The target was a GntR family transcriptional regulator from Alphaproteobacteria.

Target sequence: MAKGRMTADDAYKILHDRIISGDLKPGQKMREVEIAESLGLSRTPVREAFHRLKSDGLLTQEPNKGAVVRQLDYQSVSELYKIREVLEGTAAAMATRQMSTVELKALYELLEVQDAAKDDVAEASRLNKVFHHTLCQSAHNRYLVEMIDSLDLSMALLGRSTLGLESRKAEAIAEHRKILDAMSEGDAAKAENAARAHIRAAHAARLTIIFEDQR

Starting minibinder: MEEDEERDADDDRARFAARRLRRLMKMIKLARELLAYLKEQGLTSQAEEFEEALEIFQRQYRRYRAELEEAQRRKRRRDGTDDDDDSSSV

Structure prediction before any mutation:
């Protein structure tokens, strides 16, 4: 009888996805009673889900506020984007020297799929992650891949996607194309500079979102 | 008056800081390996930029270490065990 009801694992997955998508915003207060009502659950499975989310680092316990969606401070955001700029610039330079023609063709095909999906923010965000990961793998360096993958938690704590900004949809696609065009020319320095410029533009867009959400 | 809430918050801060420290130790190790590779390959510009990234990881490590120590210190004071670490009561 009890096996048909929603479990703590189900609640965890739903809340996790809402935090990652930005539906639950950084800094948002998470009340067990309200969440339990919205999911049609008792408080026990919700409390267990909260415990797992705190263990992941997505929620934090605040005195007098309870559970809150964890938020990076301004310094941490700035550091994250500087790290991304260095890692992703290096990946583009190395990929230019290491990738196969097949890998380059796959990246261009992925860019076309990304462009076709740009008005679906969730899908555009997913495809953006696939693009960056595929480019990094084309550098053929496991240390670099591990470092970029290790940024996932910090990236999740940023909140809603910059691709939700109307100005960023087409701009991000054009920026990706500049990276691939430089790589197709065999110009590793140009590819690095294009990737770094893309990350700087993403940082500026992130600041726009942060300032909008603080108003 | 809200001892359970403060204990829960301190425990959470300590767990998060400890996890971040473990990840940062791994990131620093990976960064040093990649930096050595970049230098060996003659990629001097990338190596210089990567040294900046390494400095950021090291700075983050120091911050989270300080956060962990502070959270543990606050917990010890609430639990009545801080007299082992703090003899300045005189």
């Amino acid at each position: 009888m009890a096996k048909g009801r929603m479990t703590a694992d189900d609640a965890y997955k739903i809340l996790h996805d809402r935090i990652i998508s930005g539906d639950l915003k950084p800094g948002q207060k998470m009340r067990e009673v309200e969440i339990a009502e919205s999911l049609g659950l008792s408080r026990t499975p919700v409390r267990e889900a909260f415990h797992r989310l705190k263990s992941d680092g997505l929620l934090t316990q605040e005195p007098n506020k309870g559970a809150v969606v964890r938020q990076l401070d301004y310094q941490s955001v700035s550091e994250l984007y500087k790290i991304r700029e260095v890692l992703e610039g290096t990946a583009a330079a190395m990929a230019t020297r290491q990738m196969s023609t097949v890998e380059l063709k796959a990246l261009y095909e992925l860019l076309e799929v990304q462009d076709a999906a740009k008005d679906d923010v969730a899908e555009a965000s997913r495809l953006n992650k696939v693009f960056h990961h595929t480019l990094c793998q084309s550098a053929h360096n496991r240390y670099l891949v591990e470092m970029i993958d290790s940024l996932d938690l910090s990236m999740a704590l940023l909140g809603r996607s910059t691709l939700g900004l109307e100005s960023r949809k087409a701009e991000a696609i054009a920026e990706h194309r500049k990276i691939l065009d430089a790589m197709s020319e065999g110009d590793a320095a140009k590819a690095e500079n294009a990737a770094r410029a893309h990350i700087r533009a993403a940082h500026a867009a992130r600041l726009t979102i942060i300032f909008e959400d603080q108003r | 008056m809200e001892e359970d809430e403060e204990r829960d918050a301190d425990d959470d801060r300590a767990r998060f800081a400890a996890r971040r420290l473990r990840r940062l130790m791994k990131m620093i190790k990976l960064a040093r390996e990649l930096l050595a590779y970049l230098k060996e390959q003659g990629l001097t510009s990338q190596a210089e930029e990567f040294e900046e990234a390494l400095e950021i990881f090291q700075r983050q490590y120091r911050r989270y270490r300080a956060e962990l120590e502070e959270a543990q210190r606050r917990k010890r004071r609430r639990d009545g065990t801080d007299d082992d670490d703090d003899s300045s009561s005189v």

Every structure and outcome described here is a computed prediction, plausible but never checked by measurement.

The first candidate carried p.Phe16Tyr in the binder's first helix, where phenylalanine had rested against the target's Gly57 and Arg70. The call was that predicted binding went up, and this design became the reference, the best so far and the base for further substitutions. Tyrosine kept the same partners, while binder Leu38 and Leu43 picked up target Thr90 and Arg97, respectively. The added hydroxyl may suit the polar surroundings of Arg70, though no new hydrogen bond appeared.

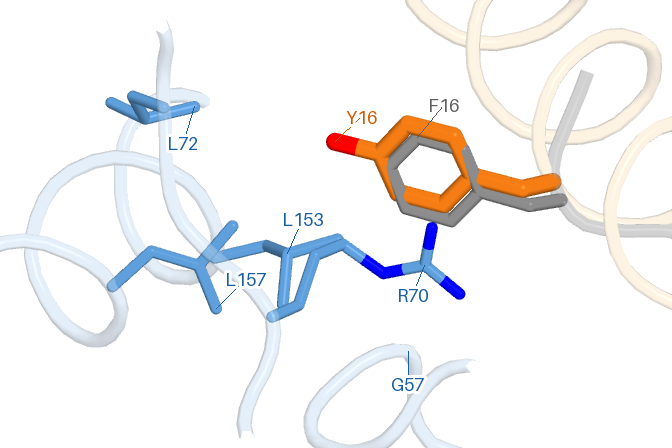
The p.Phe16Tyr site near target Gly57 and Arg70, with the old side chain in gray, the new one in orange and target residues in blue. Dashes in these pictures mark polar contacts in a single prediction; the text counts only contacts that most of the models share.

Next, p.Arg20Gly removed a first-helix side chain that only grazed target Ser154. The prediction placed it level with the reference, which stayed unchanged. Glycine made no lasting contact, and some packing shifted elsewhere, so the arginine had probably contributed little.

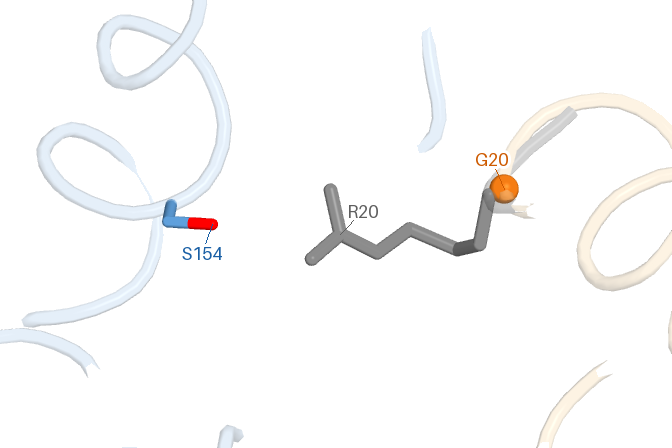
The p.Arg20Gly site beside target Ser154.

Farther along that helix, p.Leu38Arg replaced the leucine lying against target Thr90. The change sharply decreased predicted affinity and was dropped. Arginine still touched Thr90 and even hydrogen-bonded to it, but binder Glu49 lost its packing against target Val86 and Arg196. A long, charged side chain may be costly to fit here, by more than a hydrogen bond can repay.

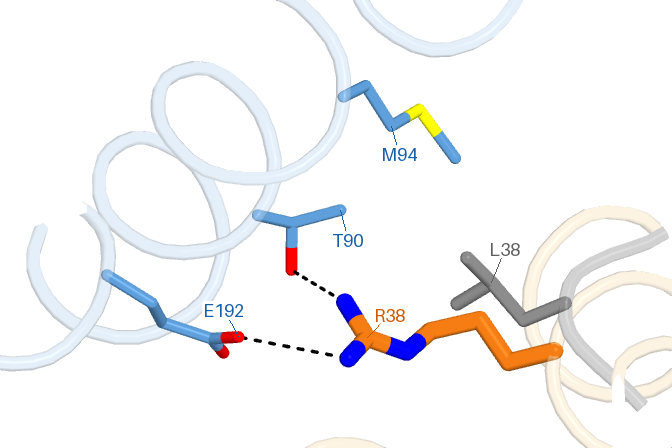
The p.Leu38Arg site with target Thr90, Met94 and Glu192.

In the binder's second helix, p.Ile56Leu altered a residue nestled against target Glu79, Lys82 and Ile83. The computed effect was strongly unfavorable for binding, so isoleucine stayed. Leucine held on to Lys82 alone. The two side chains are the same size but branch at different carbons, which suggests that shape mattered here beyond simple greasiness.

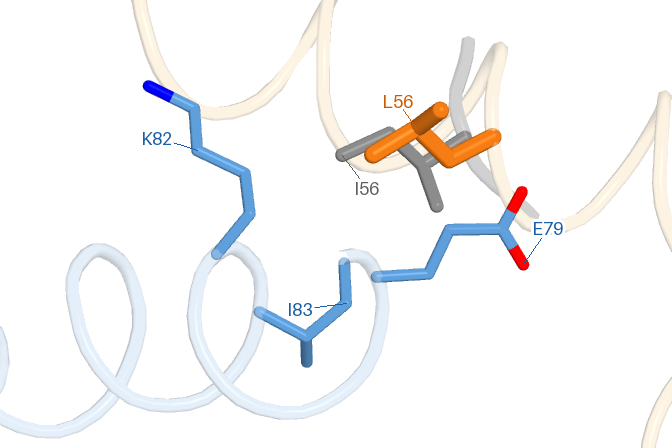
The p.Ile56Leu site with target Glu79, Lys82 and Ile83.

A helical turn away, p.Gln60His replaced a glutamine that leaned on target Glu79 and hydrogen-bonded to it. This candidate was predicted to be a much worse binder and was set aside. Histidine preserved the hydrogen bond but not the packing, and contacts elsewhere were both made and broken. A rigid ring may be harder to position against Glu79 than a flexible amide.

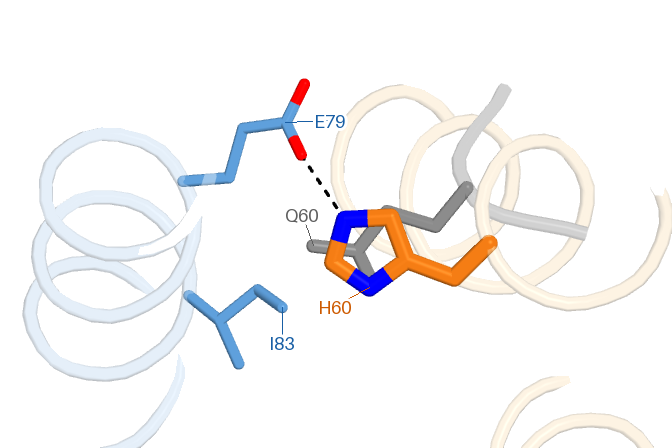
The p.Gln60His site with target Glu79 and Ile83.

With p.Ile56Val, the binder isoleucine touching target Glu79, Lys82 and Ile83 was shortened by a carbon. Predicted binding went down, and the reference stood. Valine retained Glu79 and Ile83 but no longer reached Lys82. Like isoleucine, it branches right next to the backbone, which may explain why it cost less than leucine.

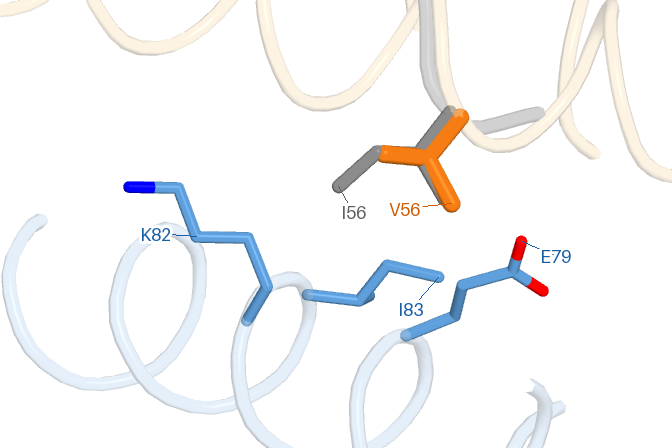
The p.Ile56Val site with target Glu79, Lys82 and Ile83.

Back on the first helix, p.Arg19Lys exchanged an arginine that hydrogen-bonded to the backbone of target Ser55. Modelling placed the candidate below the reference, and it was not kept. Lysine touched Ser55, hydrogen-bonded to it and added a salt bridge to target Asp56, while binder Glu49 slipped off target Val86. These contacts do not readily explain the decline.

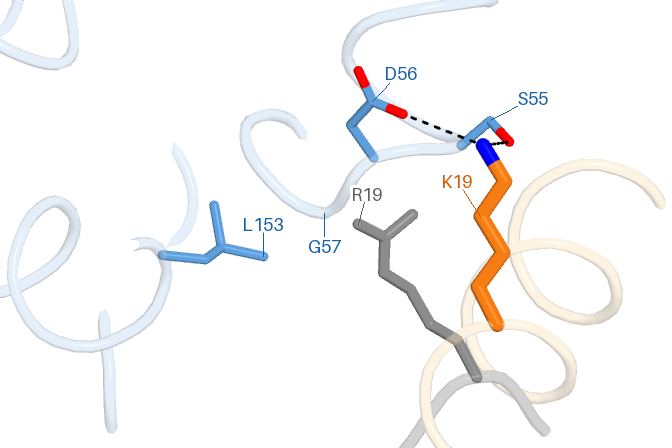
The p.Arg19Lys site near target Ser55, Asp56 and Gly57.

The substitution p.Tyr16His changed the binder ring lying against target Gly57 and Arg70. It decreased the expected affinity, so tyrosine remained. Histidine stayed against Arg70 and formed a hydrogen bond with it, but lost Gly57. Both phenylalanine and tyrosine had covered that glycine, so a ring large enough to span the patch probably mattered more than an extra polar bond.

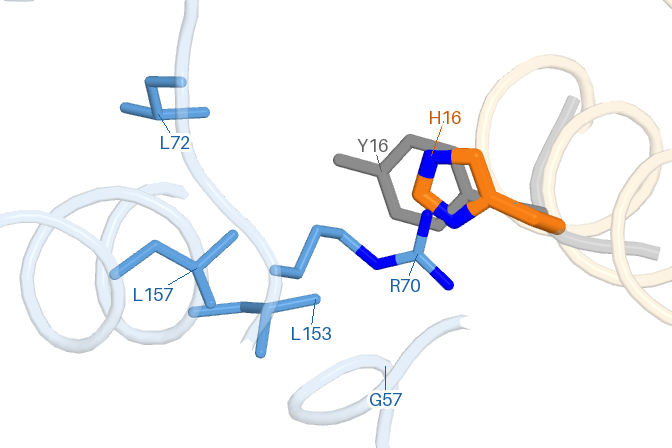
The p.Tyr16His site near target Gly57 and Arg70.

At the tip of the binder's tail, p.Val90Arg replaced a valine with no persistent target contact. The predicted effect was neutral for binding, and the reference was retained. Arginine found no partner either. The contacts of binder Leu38 and Leu43 vanished even with this remote change, suggesting that they were marginal.

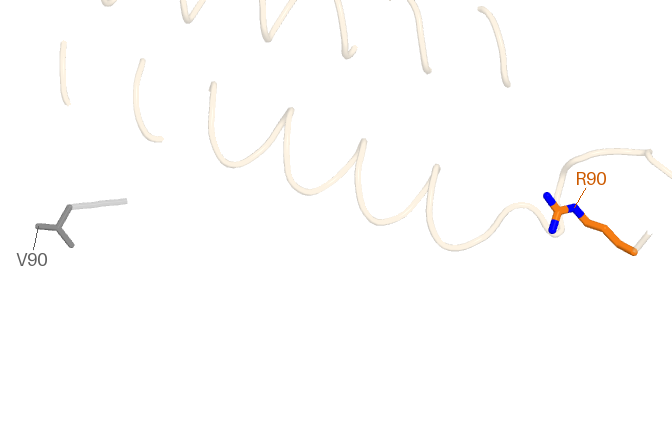
The p.Val90Arg site, with the old binder overlaid on the new pose and no target residue near enough to draw.

Then came p.Leu34Met, at a first-helix position where leucine touched target Leu144. It was predicted to be a better binder and became the reference, with Tyr16 carried along. Methionine kept Leu144 and also reached target Asn141 and Tyr143. Elsewhere, binder Phe50 gained target Thr90, while binder Ala31, Leu38 and Leu43 lost contacts. The longer, unbranched side chain probably molded itself to more of this largely hydrophobic surface.

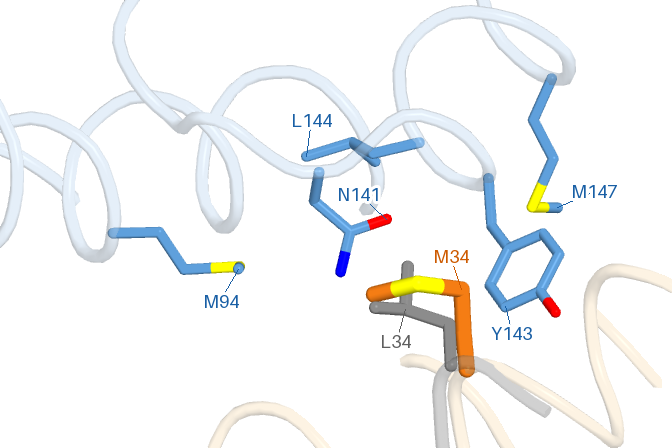
The p.Leu34Met site near target Asn141, Tyr143 and Leu144.

Near the start of the first helix, p.Asp8Arg reversed the charge of a residue that just brushed target Gln61. Predicted binding was flat, and the substitution was left behind. Arginine made no sustained contact, as might be expected at the fringe of an interface.

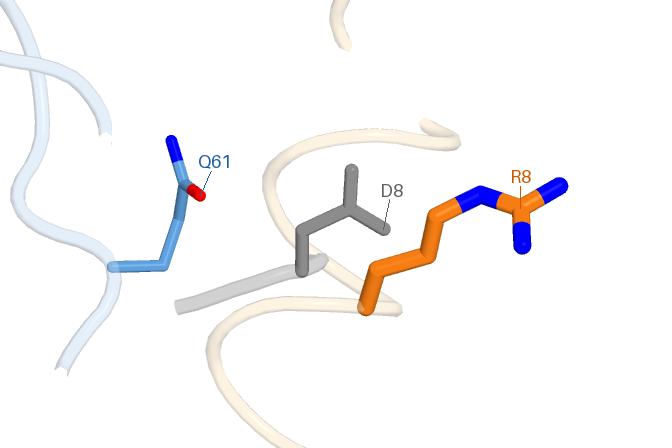
The p.Asp8Arg site beside target Gln61.

The next candidate put p.Gln60His into the Met34 reference, where the glutamine still hydrogen-bonded to target Glu79. The prediction ranked it below the reference, so glutamine stayed. This time histidine both bonded to Glu79 and pressed against it, but binder Arg63 gave up its salt bridge to Glu79 in favor of target Asp73 and Ser76. Lost packing therefore cannot explain both histidine results. Arg63 found Ser76 each time, hinting that the ring disturbed the local polar network.

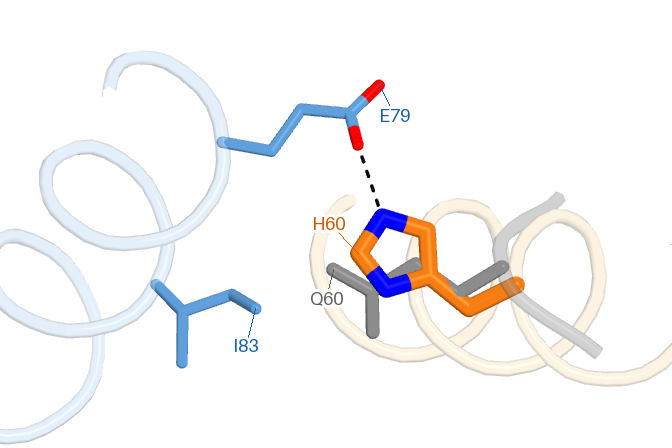
The p.Gln60His site in the Met34 design, with target Glu79 and Ile83.

In the first helix, p.Ala9Ile enlarged an alanine that sat against target Gln61, Glu62 and Pro63. The change left predicted affinity about the same and was not adopted. Isoleucine met the very same residues, so its extra bulk apparently found nothing useful to fill.

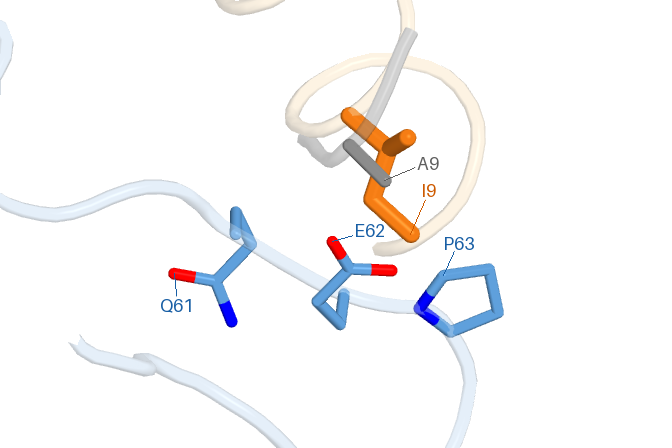
The p.Ala9Ile site with target Gln61, Glu62 and Pro63.

With p.Ile56His, a polar ring took the place of the binder isoleucine contacting target Glu79, Lys82 and Ile83. The modelled effect on binding was strongly unfavorable, and the candidate was discarded. Histidine kept Glu79 and Ile83 but lost Lys82. The salt bridges from binder Glu49 to target Lys82 and from binder Lys26 to target Glu146 also disappeared. Valine had kept the same direct partners at less cost, again pointing to a preference for a nonpolar side chain branched near the backbone.

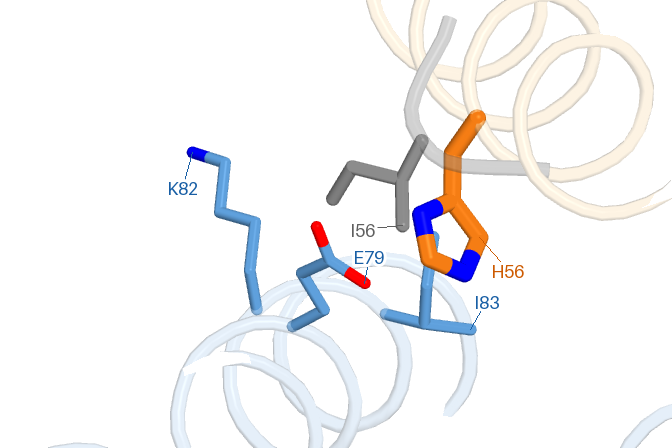
The p.Ile56His site with target Glu79, Lys82 and Ile83.

Next door, p.Phe57Ala removed a second-helix ring that lay against target Ile83 and Met147. The result was a worse predicted binder, and phenylalanine was kept. Alanine had no stable contact with the target, and binder Arg19 and Glu49 lost polar links to it. The missing ring probably left a gap in the hydrophobic center of the interface.

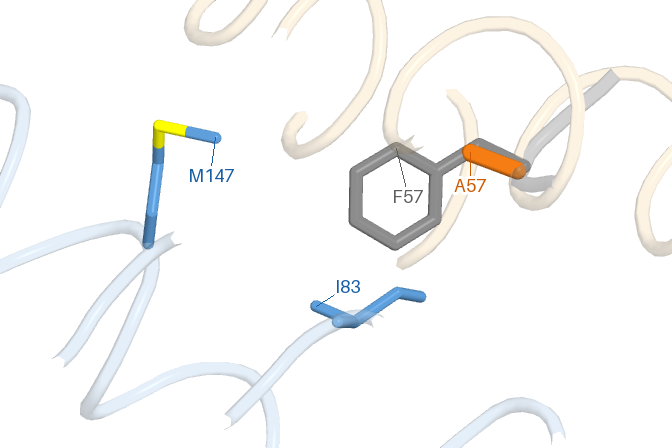
The p.Phe57Ala site with target Ile83 and Met147.

The best design overall combined p.Phe16Tyr and p.Leu34Met. It was predicted to bind far better than the starting minibinder, and its interface was modelled with confidence.

Final sequence: MEEDEERDADDDRARYAARRLRRLMKMIKLAREMLAYLKEQGLTSQAEEFEEALEIFQRQYRRYRAELEEAQRRKRRRDGTDDDDDSSSV

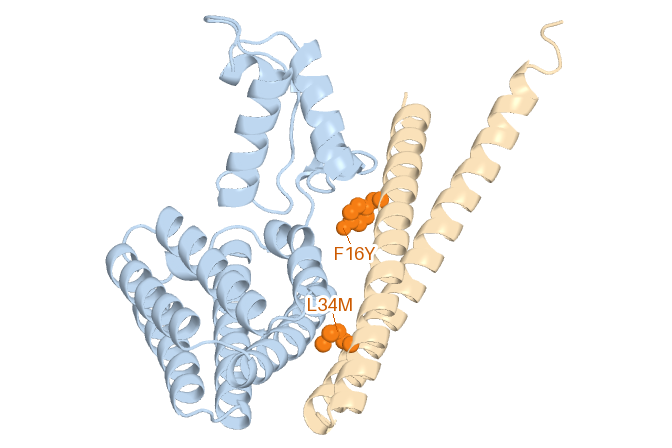
The whole final complex, with the target in pale blue, the binder in pale orange and the binder's Tyr16 and Met34 side chains as orange spheres.

Taken together, the predictions favored two helices presenting well-fitted hydrophobic side chains. On the binder, that meant isoleucine at 56 against target Glu79, Lys82 and Ile83, a bulky ring at 57 against target Ile83 and Met147, and flexible methionine at 34 across target Asn141, Tyr143 and Leu144. At binder position 16, tyrosine was the best of the rings tried over target Gly57 and Arg70. Binder Met27, Leu30 and Phe50 also gathered around target Met147, though they were never varied.

Around that core, the predictions preferred binder Arg19 at the backbone of target Ser55 and binder Gln60 at target Glu79. Untested salt bridges completed the rim, pairing binder Arg59 and Arg63 with target Glu79, binder Glu49 and Glu52 with target Lys82, and binder Asp12 with target Arg70. The substitutions tried at binder positions 8, 9, 20 and 90 made little difference. The ones to avoid were arginine at 38, histidine at 16, 56 or 60, leucine or valine at 56, alanine at 57 and lysine at 19. Several of those added a hydrogen bond or salt bridge, yet the predictions seemed to favor a side chain that fit over one that offered another polar contact.